# Designing a minibinder for Tudor domain-containing protein 7

Our target is Tudor domain-containing protein 7.

Target sequence: ENLYFQGMLEGDLVSKMLRAVLQSHKNGVALPRLQGEYRSLTGDWIPFKQLGFPTLEAYLRSVPAVVRIETSRSGEITCYAMACTETAR

Starting minibinder: DDDDDDEDDEELYRKYVELLKQYGPELAEQAREVFRDPEYRRRGRALYRAFLSDDPSPESRKQLGRLMYRLVKRAIRQ

Modelled complex:
């Protein structure tokens, strides 16, 4: 077992910080820039491997309540804050 | 002269300084300088909204304070 069992359970914190980054960029954040913006806000990289994911993209797809991912035809990935979808009434 | 919608930003900035006083008056003074930069003010606002607008709890305040501390410290080290 890990000696850092509680220190590595920061998934909720990472999700909140990710939401903060994306909400401040309503036009979206390209995937290559996401780590830079996250680092600018938090001082650390997004710890996707510690969260159990092999890639950043895999982590982002695991939190669809926080981030919406769009992929262009050329393979560029853009991340958006997951807006409340209840505006359509 | 058409906009002073930044009145909420000033109140929010005051709350940031209050959070940082627990780390000492020198850090609060440094934060004042750091948050003169509009980019750092925008980042602070985003953090505040993410942590306290939906969940105004003591734990969220503590988490926000740690993040603000790290933001200011990193800005100073650059």
């Amino acid at each position: 077992e890990n000696l850092y069992f509680q220190g590595m359970l920061e998934g909720d914190l990472v999700s909140k910080m990710l939401r903060a980054v994306l909400q401040s960029h309503k036009n979206g954040v390209a995937l290559p820039r996401l780590q830079g913006e996250y680092r600018s806000l938090t001082g650390d990289w997004i710890p996707f491997k510690q969260l159990g994911f092999p890639t950043l993209e895999a982590y982002l797809r695991s939190v669809p309540a926080v981030v919406r991912i769009e992929t262009s035809r050329s393979g560029e990935i853009t991340c958006y804050a997951m807006a409340c979808t209840e505006t359509a009434r | 002269d058409d906009d002073d919608d930044d009145e909420d930003d000033e109140e929010l900035y005051r709350k940031y300084v209050e959070l940082l006083k627990q780390y000492g008056p020198e850090l609060a003074e440094q934060a004042r300088e750091v948050f003169r930069d509009p980019e750092y003010r925008r980042r602070g606002r985003a953090l505040y909204r993410a942590f306290l607008s939906d969940d105004p709890s003591p734990e969220s305040r503590k988490q926000l304070g740690r993040l603000m501390y790290r933001l200011v410290k990193r800005a100073i080290r650059q």

Every interface here is a computer model, and every effect on binding is predicted from those models rather than measured.

## L47K/F51L

We begin in the binder's third helix, where Leu47 becomes lysine and Phe51 becomes leucine. The starting design cannot be placed reliably on the target, so neither residue has known partners.

The mutant is a poorer predicted binder. It has no reliable placement either, which leaves no contacts to explain the result. The starting sequence remains our working design.

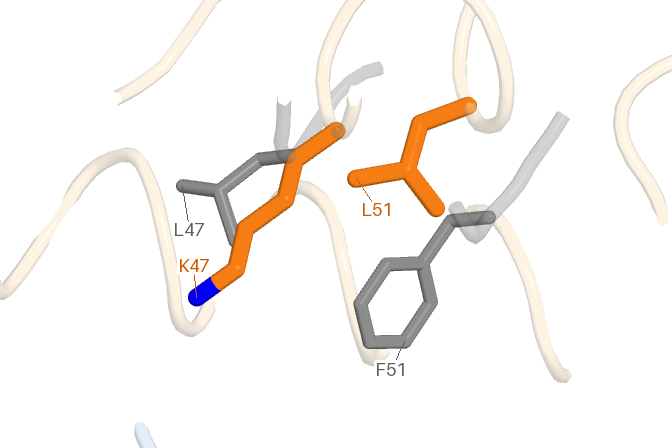
L47K/F51L, with the old binder overlaid on the new pose, old side chains in gray and new in orange; target residues, blue in close-ups, are too distant to appear. In every panel, a dashed line is a polar contact in that particular model; a bond that most other predictions lack is treated as absent in the text.

## R49D/A50V

In the same helix, Arg49 becomes aspartate and Ala50 becomes valine. Again, we have no dependable contacts for the old residues.

Predicted binding is far stronger, and both substitutions enter the working design. The binder now has a definite position, with Val50 resting against Lys16, Arg19 and Ala20 on a target helix. Asp49 finds no consistent partner. Valine's branched, nonpolar side chain plausibly fits against the alanine and the hydrocarbon stems of the two basic residues, although this pair cannot separate the contributions.

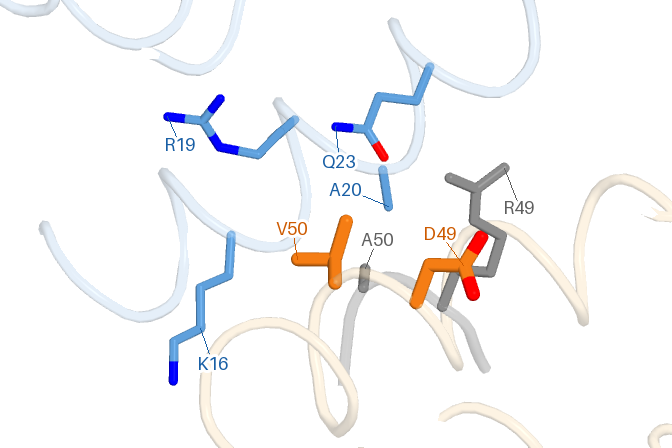
R49D/A50V, shown with target residues Lys16, Arg19, Ala20 and Gln23.

## L67N

Now to the binder's fourth helix, where Leu67 lies against the target's Met17 and Thr42. Here it becomes asparagine.

This substitution is expected to reduce affinity sharply, so leucine stays. The model can no longer position the binder with confidence. Asparagine is close to leucine in size but polar, which suggests that this spot needs a hydrophobic side chain.

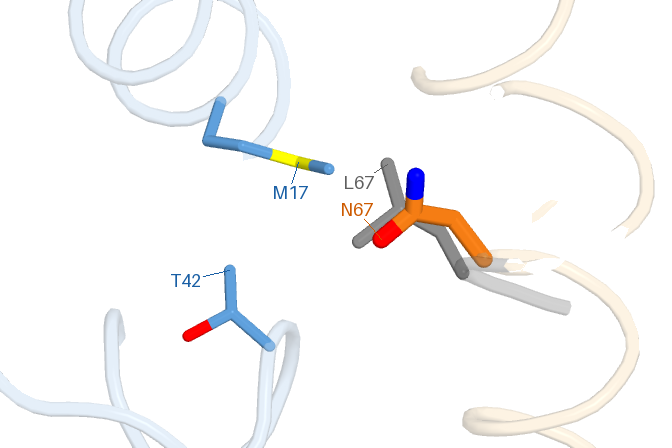
L67N beside the target's Met17 and Thr42.

## A46G/L47A/D54E

Three substitutions arrive together in the third helix. Beforehand, the binder's Ala46 meets target Ala20 and Ser24, its Leu47 meets target Ala20 and Leu41, and its Asp54 just grazes target Arg19.

The mutant is predicted to bind better and becomes the working design. Gly46 makes a backbone hydrogen bond to target Ser24, Ala47 only brushes target Ala20, and Glu54 forms a salt bridge with target Arg19 while contacting Cys84.

The surroundings shift too. Binder Arg42 and Ser60 gain hydrogen bonds to target Ser24 and Lys16, respectively, and binder Leu67 trades target Met17 for Leu41, while binder Arg43 and Asp55 lose some packing. Smaller side chains may let the helix settle closer, and glutamate reaches farther than aspartate, but this mutant isolates neither effect.

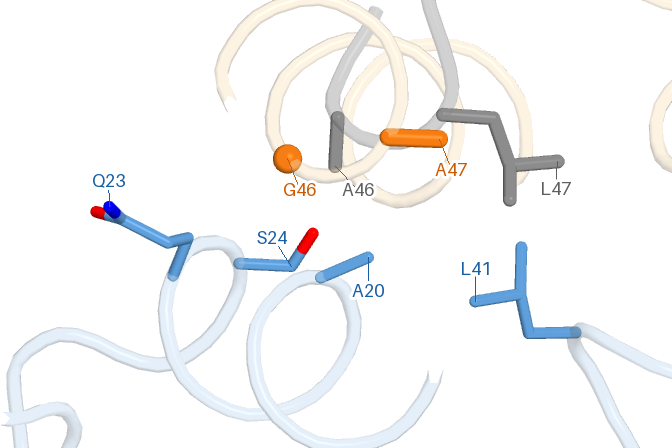
A46G/L47A with Ala20, Gln23, Ser24 and Leu41 of the target.

## F51M/E54D/K62R

The binder's Phe51, nestled among target Leu13, Lys16 and Met17, becomes methionine. Glu54, which pairs with target Arg19 and touches Cys84, returns to aspartate. Lys62, on the fourth helix with no regular partner, becomes arginine.

We get a much poorer predicted binder, and keep none of these. Its position on the target is uncertain. Losing the aromatic ring or shortening the acid could each be responsible.

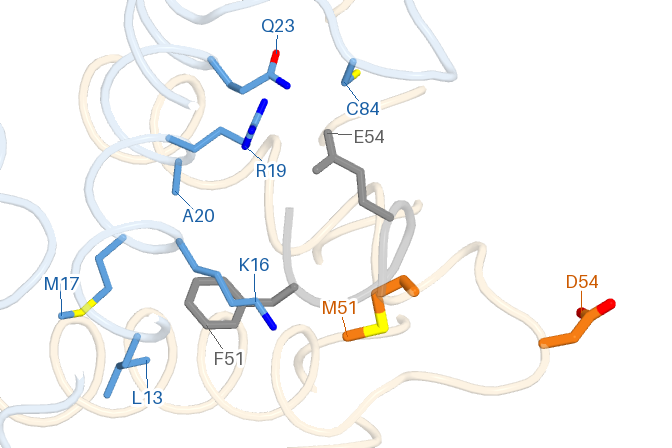
F51M/E54D overlaid on the earlier design's pose, with target residues including Leu13, Lys16, Met17 and Arg19.

## R36K/R43L

Next, two binder arginines change. Arg36, in the second helix, has no lasting target contact and becomes lysine. Arg43, in the third, hydrogen-bonds to the backbone of target Ser40 and becomes leucine.

The pair is expected to enhance affinity, and we carry both forward. Leu43 sits against target Ser40 and Leu41, and binder Leu71 now reaches Leu41 as well, while Lys36 stays unengaged. Binder Gly46 loses its hydrogen bond to target Ser24. A reasonable reading is that a hydrophobic cluster around the target's Leu41 outweighs the lost polar contacts.

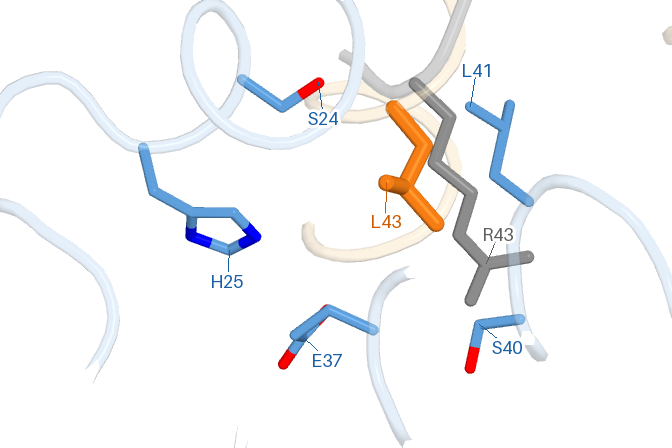
R43L among target residues Ser24, His25, Glu37, Ser40 and Leu41.

## Y40S/R42L/A47G

This mutant alters three positions on the third helix. Binder Tyr40 lightly touches the target's Ser40, Arg42 has a backbone hydrogen bond with target Ser24, and Ala47 skims target Ala20 and Leu41.

Predicted binding is far weaker, so the working design stands. No dependable binding arrangement emerges. One possibility is that a second glycine, directly after Gly46, loosens the binder's helix, though the other two substitutions could matter as much.

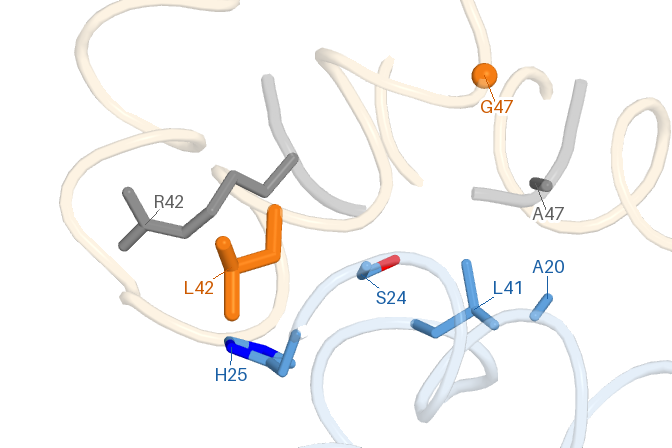
R42L/A47G superimposed on the earlier design's pose, near target Ala20, Ser24, His25 and Leu41.

## E54R/R70W

Here Glu54, the binder's partner for target Arg19, becomes arginine. Arg70, on the fourth helix, becomes tryptophan; it has been making a salt bridge with target Asp44 and a hydrogen bond to the backbone of target Thr42.

Together they are expected to hurt binding badly, and both are dropped. The mutant cannot be docked with any certainty. Charge offers a likely reason: position 54 would now repel the target's Arg19, and tryptophan has no positive charge to offer Asp44.

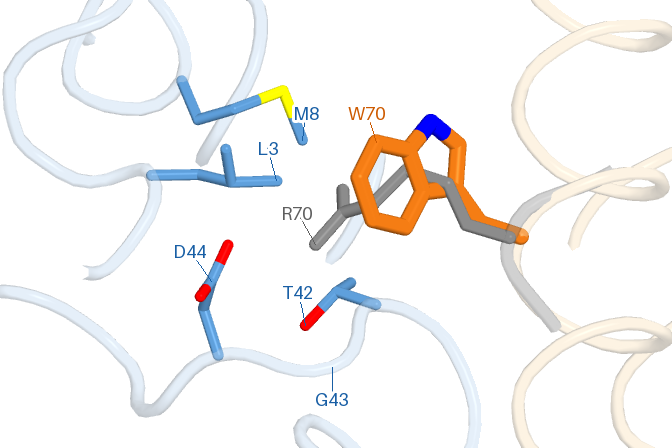
R70W placed on the earlier design's pose, with target Leu3, Met8, Thr42, Gly43 and Asp44.

## S53E

Ser53 sits on the binder's third helix without any persistent target contact. It becomes glutamate.

The result is a better predicted binder, and Glu53 joins the working design. It has no persistent target contact either, although binder Leu43 picks up target Val21. The contacts do not really explain the gain. Glutamate favors helices more than serine does, so the effect may be indirect.

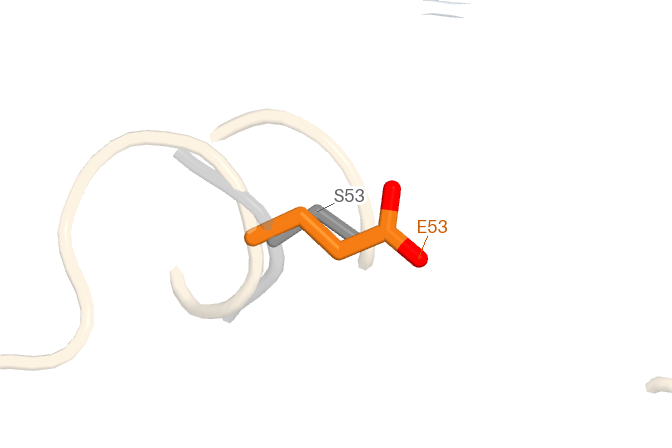
S53E, with no target residue near enough to be drawn.

## F51Y/S60E

We return to binder Phe51, which contacts target Leu13, Lys16 and Met17, and this time it becomes tyrosine. Ser60, which hydrogen-bonds from the fourth helix to target Lys16, becomes glutamate.

This mutant is predicted to bind much worse and is set aside. Its placement is unreliable, so we can only infer why. Tyrosine's hydroxyl may be unwelcome in a largely nonpolar site, or glutamate may be too long for serine's place, despite the lysine nearby.

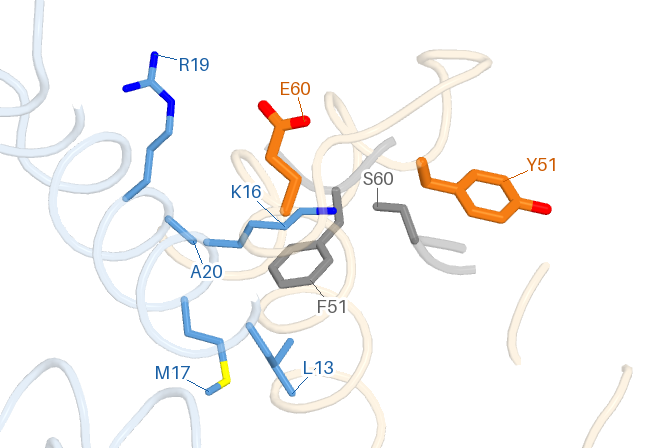
F51Y/S60E overlaid on the earlier design's pose, with target Leu13, Lys16, Met17, Arg19 and Ala20.

## V50A

The binder's Val50 currently lies against target Lys16, Arg19, Ala20 and Gln23. What happens when it alone returns to alanine?

Predicted binding is weaker, and we keep valine. Ala50 still meets target Arg19 and Ala20 but no longer reaches Lys16 or Gln23. Elsewhere, binder Gln63 gains a hydrogen bond to target Lys16, and binder Leu43 loses target Val21. Valine's two extra methyl groups appear to fill useful space along the target helix.

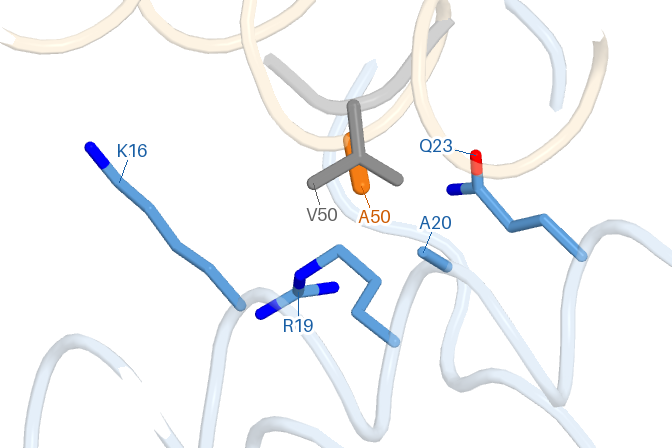
V50A against the target's Lys16, Arg19, Ala20 and Gln23.

## L20A/E39K

Leu20, in the binder's first helix, has no regular target partner and becomes alanine. Glu39, in the third, becomes lysine; it hydrogen-bonds to target Ser40 and sits near the like-charged target Glu37.

The combination is expected to reduce affinity, so neither is retained. Lys39 only skims target Ser40. Losing that hydrogen bond might offset the relief from repulsion, or the smaller residue at binder position 20 might weaken the fold.

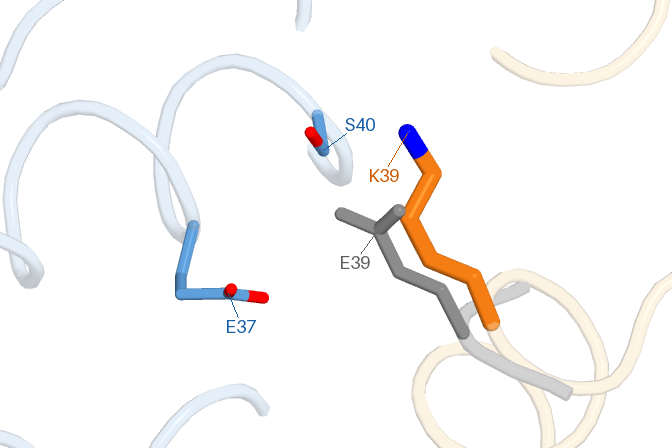
E39K with target residues Glu37 and Ser40.

## E39Q/R42Q

Two binder residues now become glutamine: Glu39, bonded to target Ser40 and close to Glu37, and Arg42, with its backbone hydrogen bond to target Ser24.

This is a far poorer predicted binder, and the working design is unchanged. Gln39 merely brushes target Ser40, and Gln42 does the same with target Ser24 and His25. Both hydrogen bonds are gone, which probably loosens this end of the helix, though we cannot say which loss costs more.

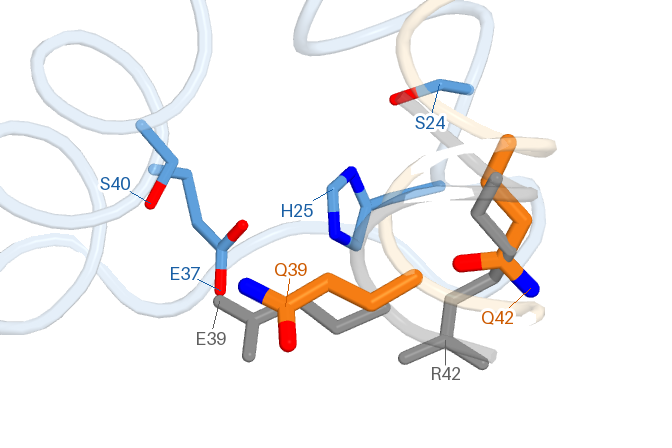
E39Q/R42Q alongside target Ser24, His25, Glu37 and Ser40.

## A47L

Binder Ala47 has only glancing contact with target Ala20 and Leu41. This mutant restores the original leucine.

That single substitution is expected to hurt binding greatly, so alanine stays. Leu47 does press against target Leu41, but binder Leu67 loses its hold on that residue, and binder Leu43 loses target Val21. The larger side chain seems to act as a wedge, making one contact at the expense of others.

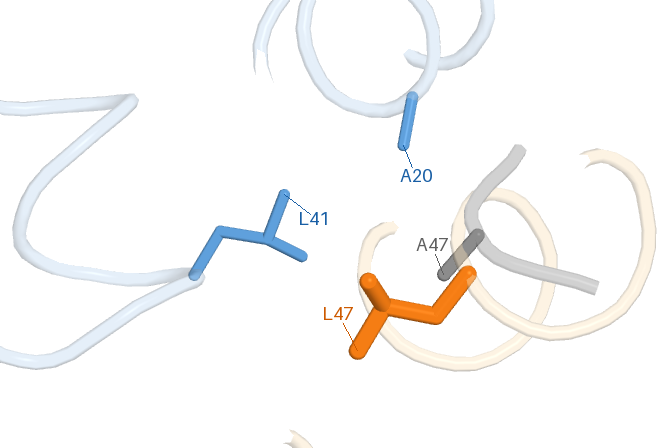
A47L near Ala20 and Leu41 of the target.

## G46A/V50A

Binder Gly46 grazes target Ala20, Gln23 and Ser24, while Val50 covers target Lys16, Arg19, Ala20 and Gln23. Both become alanine.

The mutant is predicted to bind far worse and is discarded. Ala46 makes fuller contact with the same neighbors, and Ala50 keeps only target Arg19 and Ala20. Binder Gln63 again bonds to target Lys16, but the binder's Arg42, Leu43 and Glu54 lose their links to target Ser24, Val21 and Arg19, respectively. Since V50A alone costs less, the added methyl at position 46 probably props the helices apart.

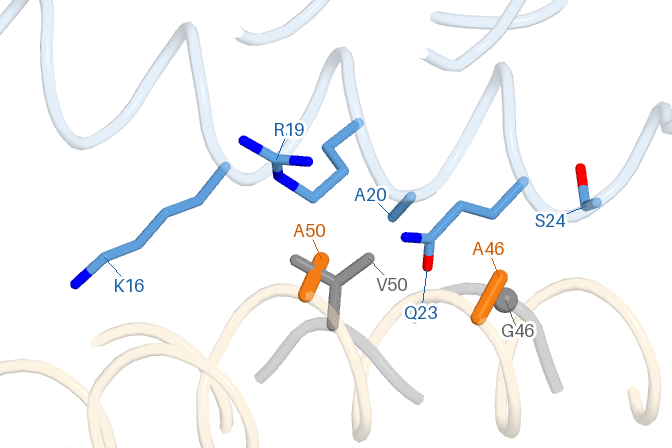
G46A/V50A with target Lys16, Arg19, Ala20, Gln23 and Ser24.

## E39K/R77A

Binder Glu39, near target Glu37 and bonded to Ser40, again becomes lysine. This time Arg77, on the fourth helix with no stable target contact, also becomes alanine.

Predicted binding is essentially unchanged, and we stay with the working design. Here Lys39 keeps the hydrogen bond to target Ser40. That bond may matter more than the charge at position 39, and the earlier L20A/E39K result may owe something to L20A.

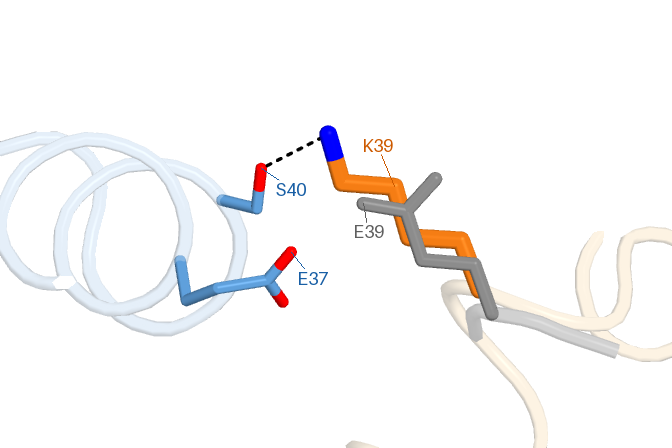
E39K beside the target's Glu37 and Ser40.

## D9A/K62R/L67A

Binder Asp9, in the first helix, and Lys62, in the fourth, have no consistent target partners; they become alanine and arginine. Leu67, now resting on target Leu41 and Thr42, becomes alanine.

These substitutions are expected to reduce affinity severely, and none is kept. The binder loses its well-defined placement. Removing leucine's nonpolar bulk is the likeliest cause, in line with L67N, although the other substitutions may contribute.

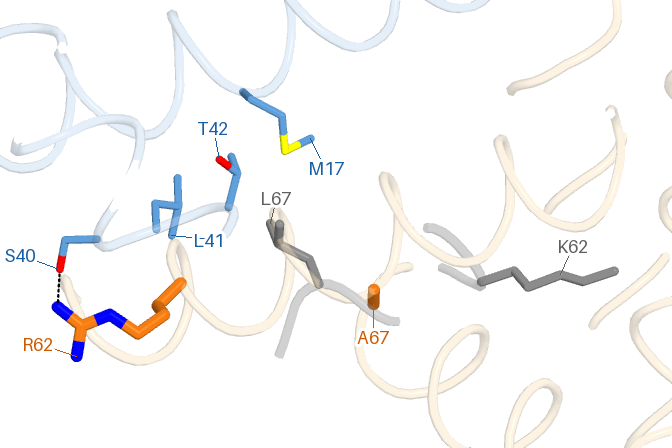
K62R/L67A with target residues Met17, Ser40, Leu41 and Thr42.

## R36K/R43L/A46G/L47A/R49D/A50V/S53E/D54E

The best design overall is the working design reached with S53E, which carries these eight substitutions. It is predicted to bind far better than the start, with a confidently modelled interface.

Final sequence: DDDDDDEDDEELYRKYVELLKQYGPELAEQAREVFKDPEYRRLGRGAYDVFLEEDPSPESRKQLGRLMYRLVKRAIRQ

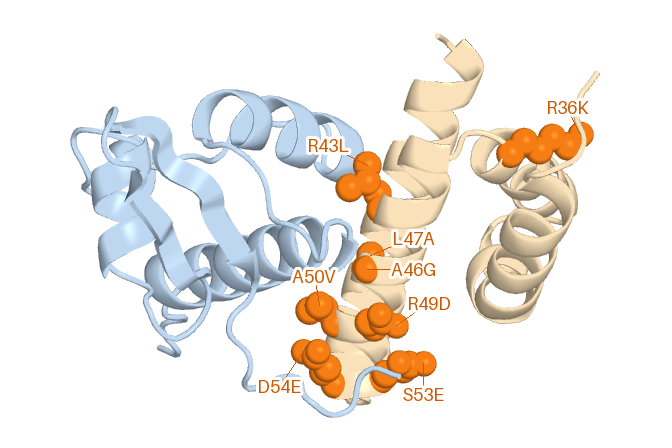
The whole final complex, with the target in pale blue, the binder in pale orange, and side chains that differ from the start as orange spheres.

So what does this target want? The predictions favor a nonpolar center built from the binder's third and fourth helices. Val50 and Phe51 cover the target helix from Leu13 to Gln23, while binder leucines 43, 67 and 71 gather around target Leu41. Between those patches, the models prefer very small residues: glycine at 46 and alanine at 47.

Around that center, they favor complementary polar groups. Binder Glu54 and Asp55 pair with target Arg19 and Lys16, and binder Arg70 with target Asp44. The binder's Glu39, Arg42 and Ser60 hydrogen-bond to target Ser40, Ser24 and Lys16, and its Arg74 to the target backbone from Ser40 to Thr42. None of these polar positions is varied alone, so their individual worth is less certain. Glutamate at 53 is favored even without a direct contact.

The predictions argue against adding bulk at 46 or 47, shrinking Val50, or making position 67 polar. More tentatively, they warn against shrinking Leu67, replacing Phe51, or breaking the salt bridges and hydrogen bonds at the rim.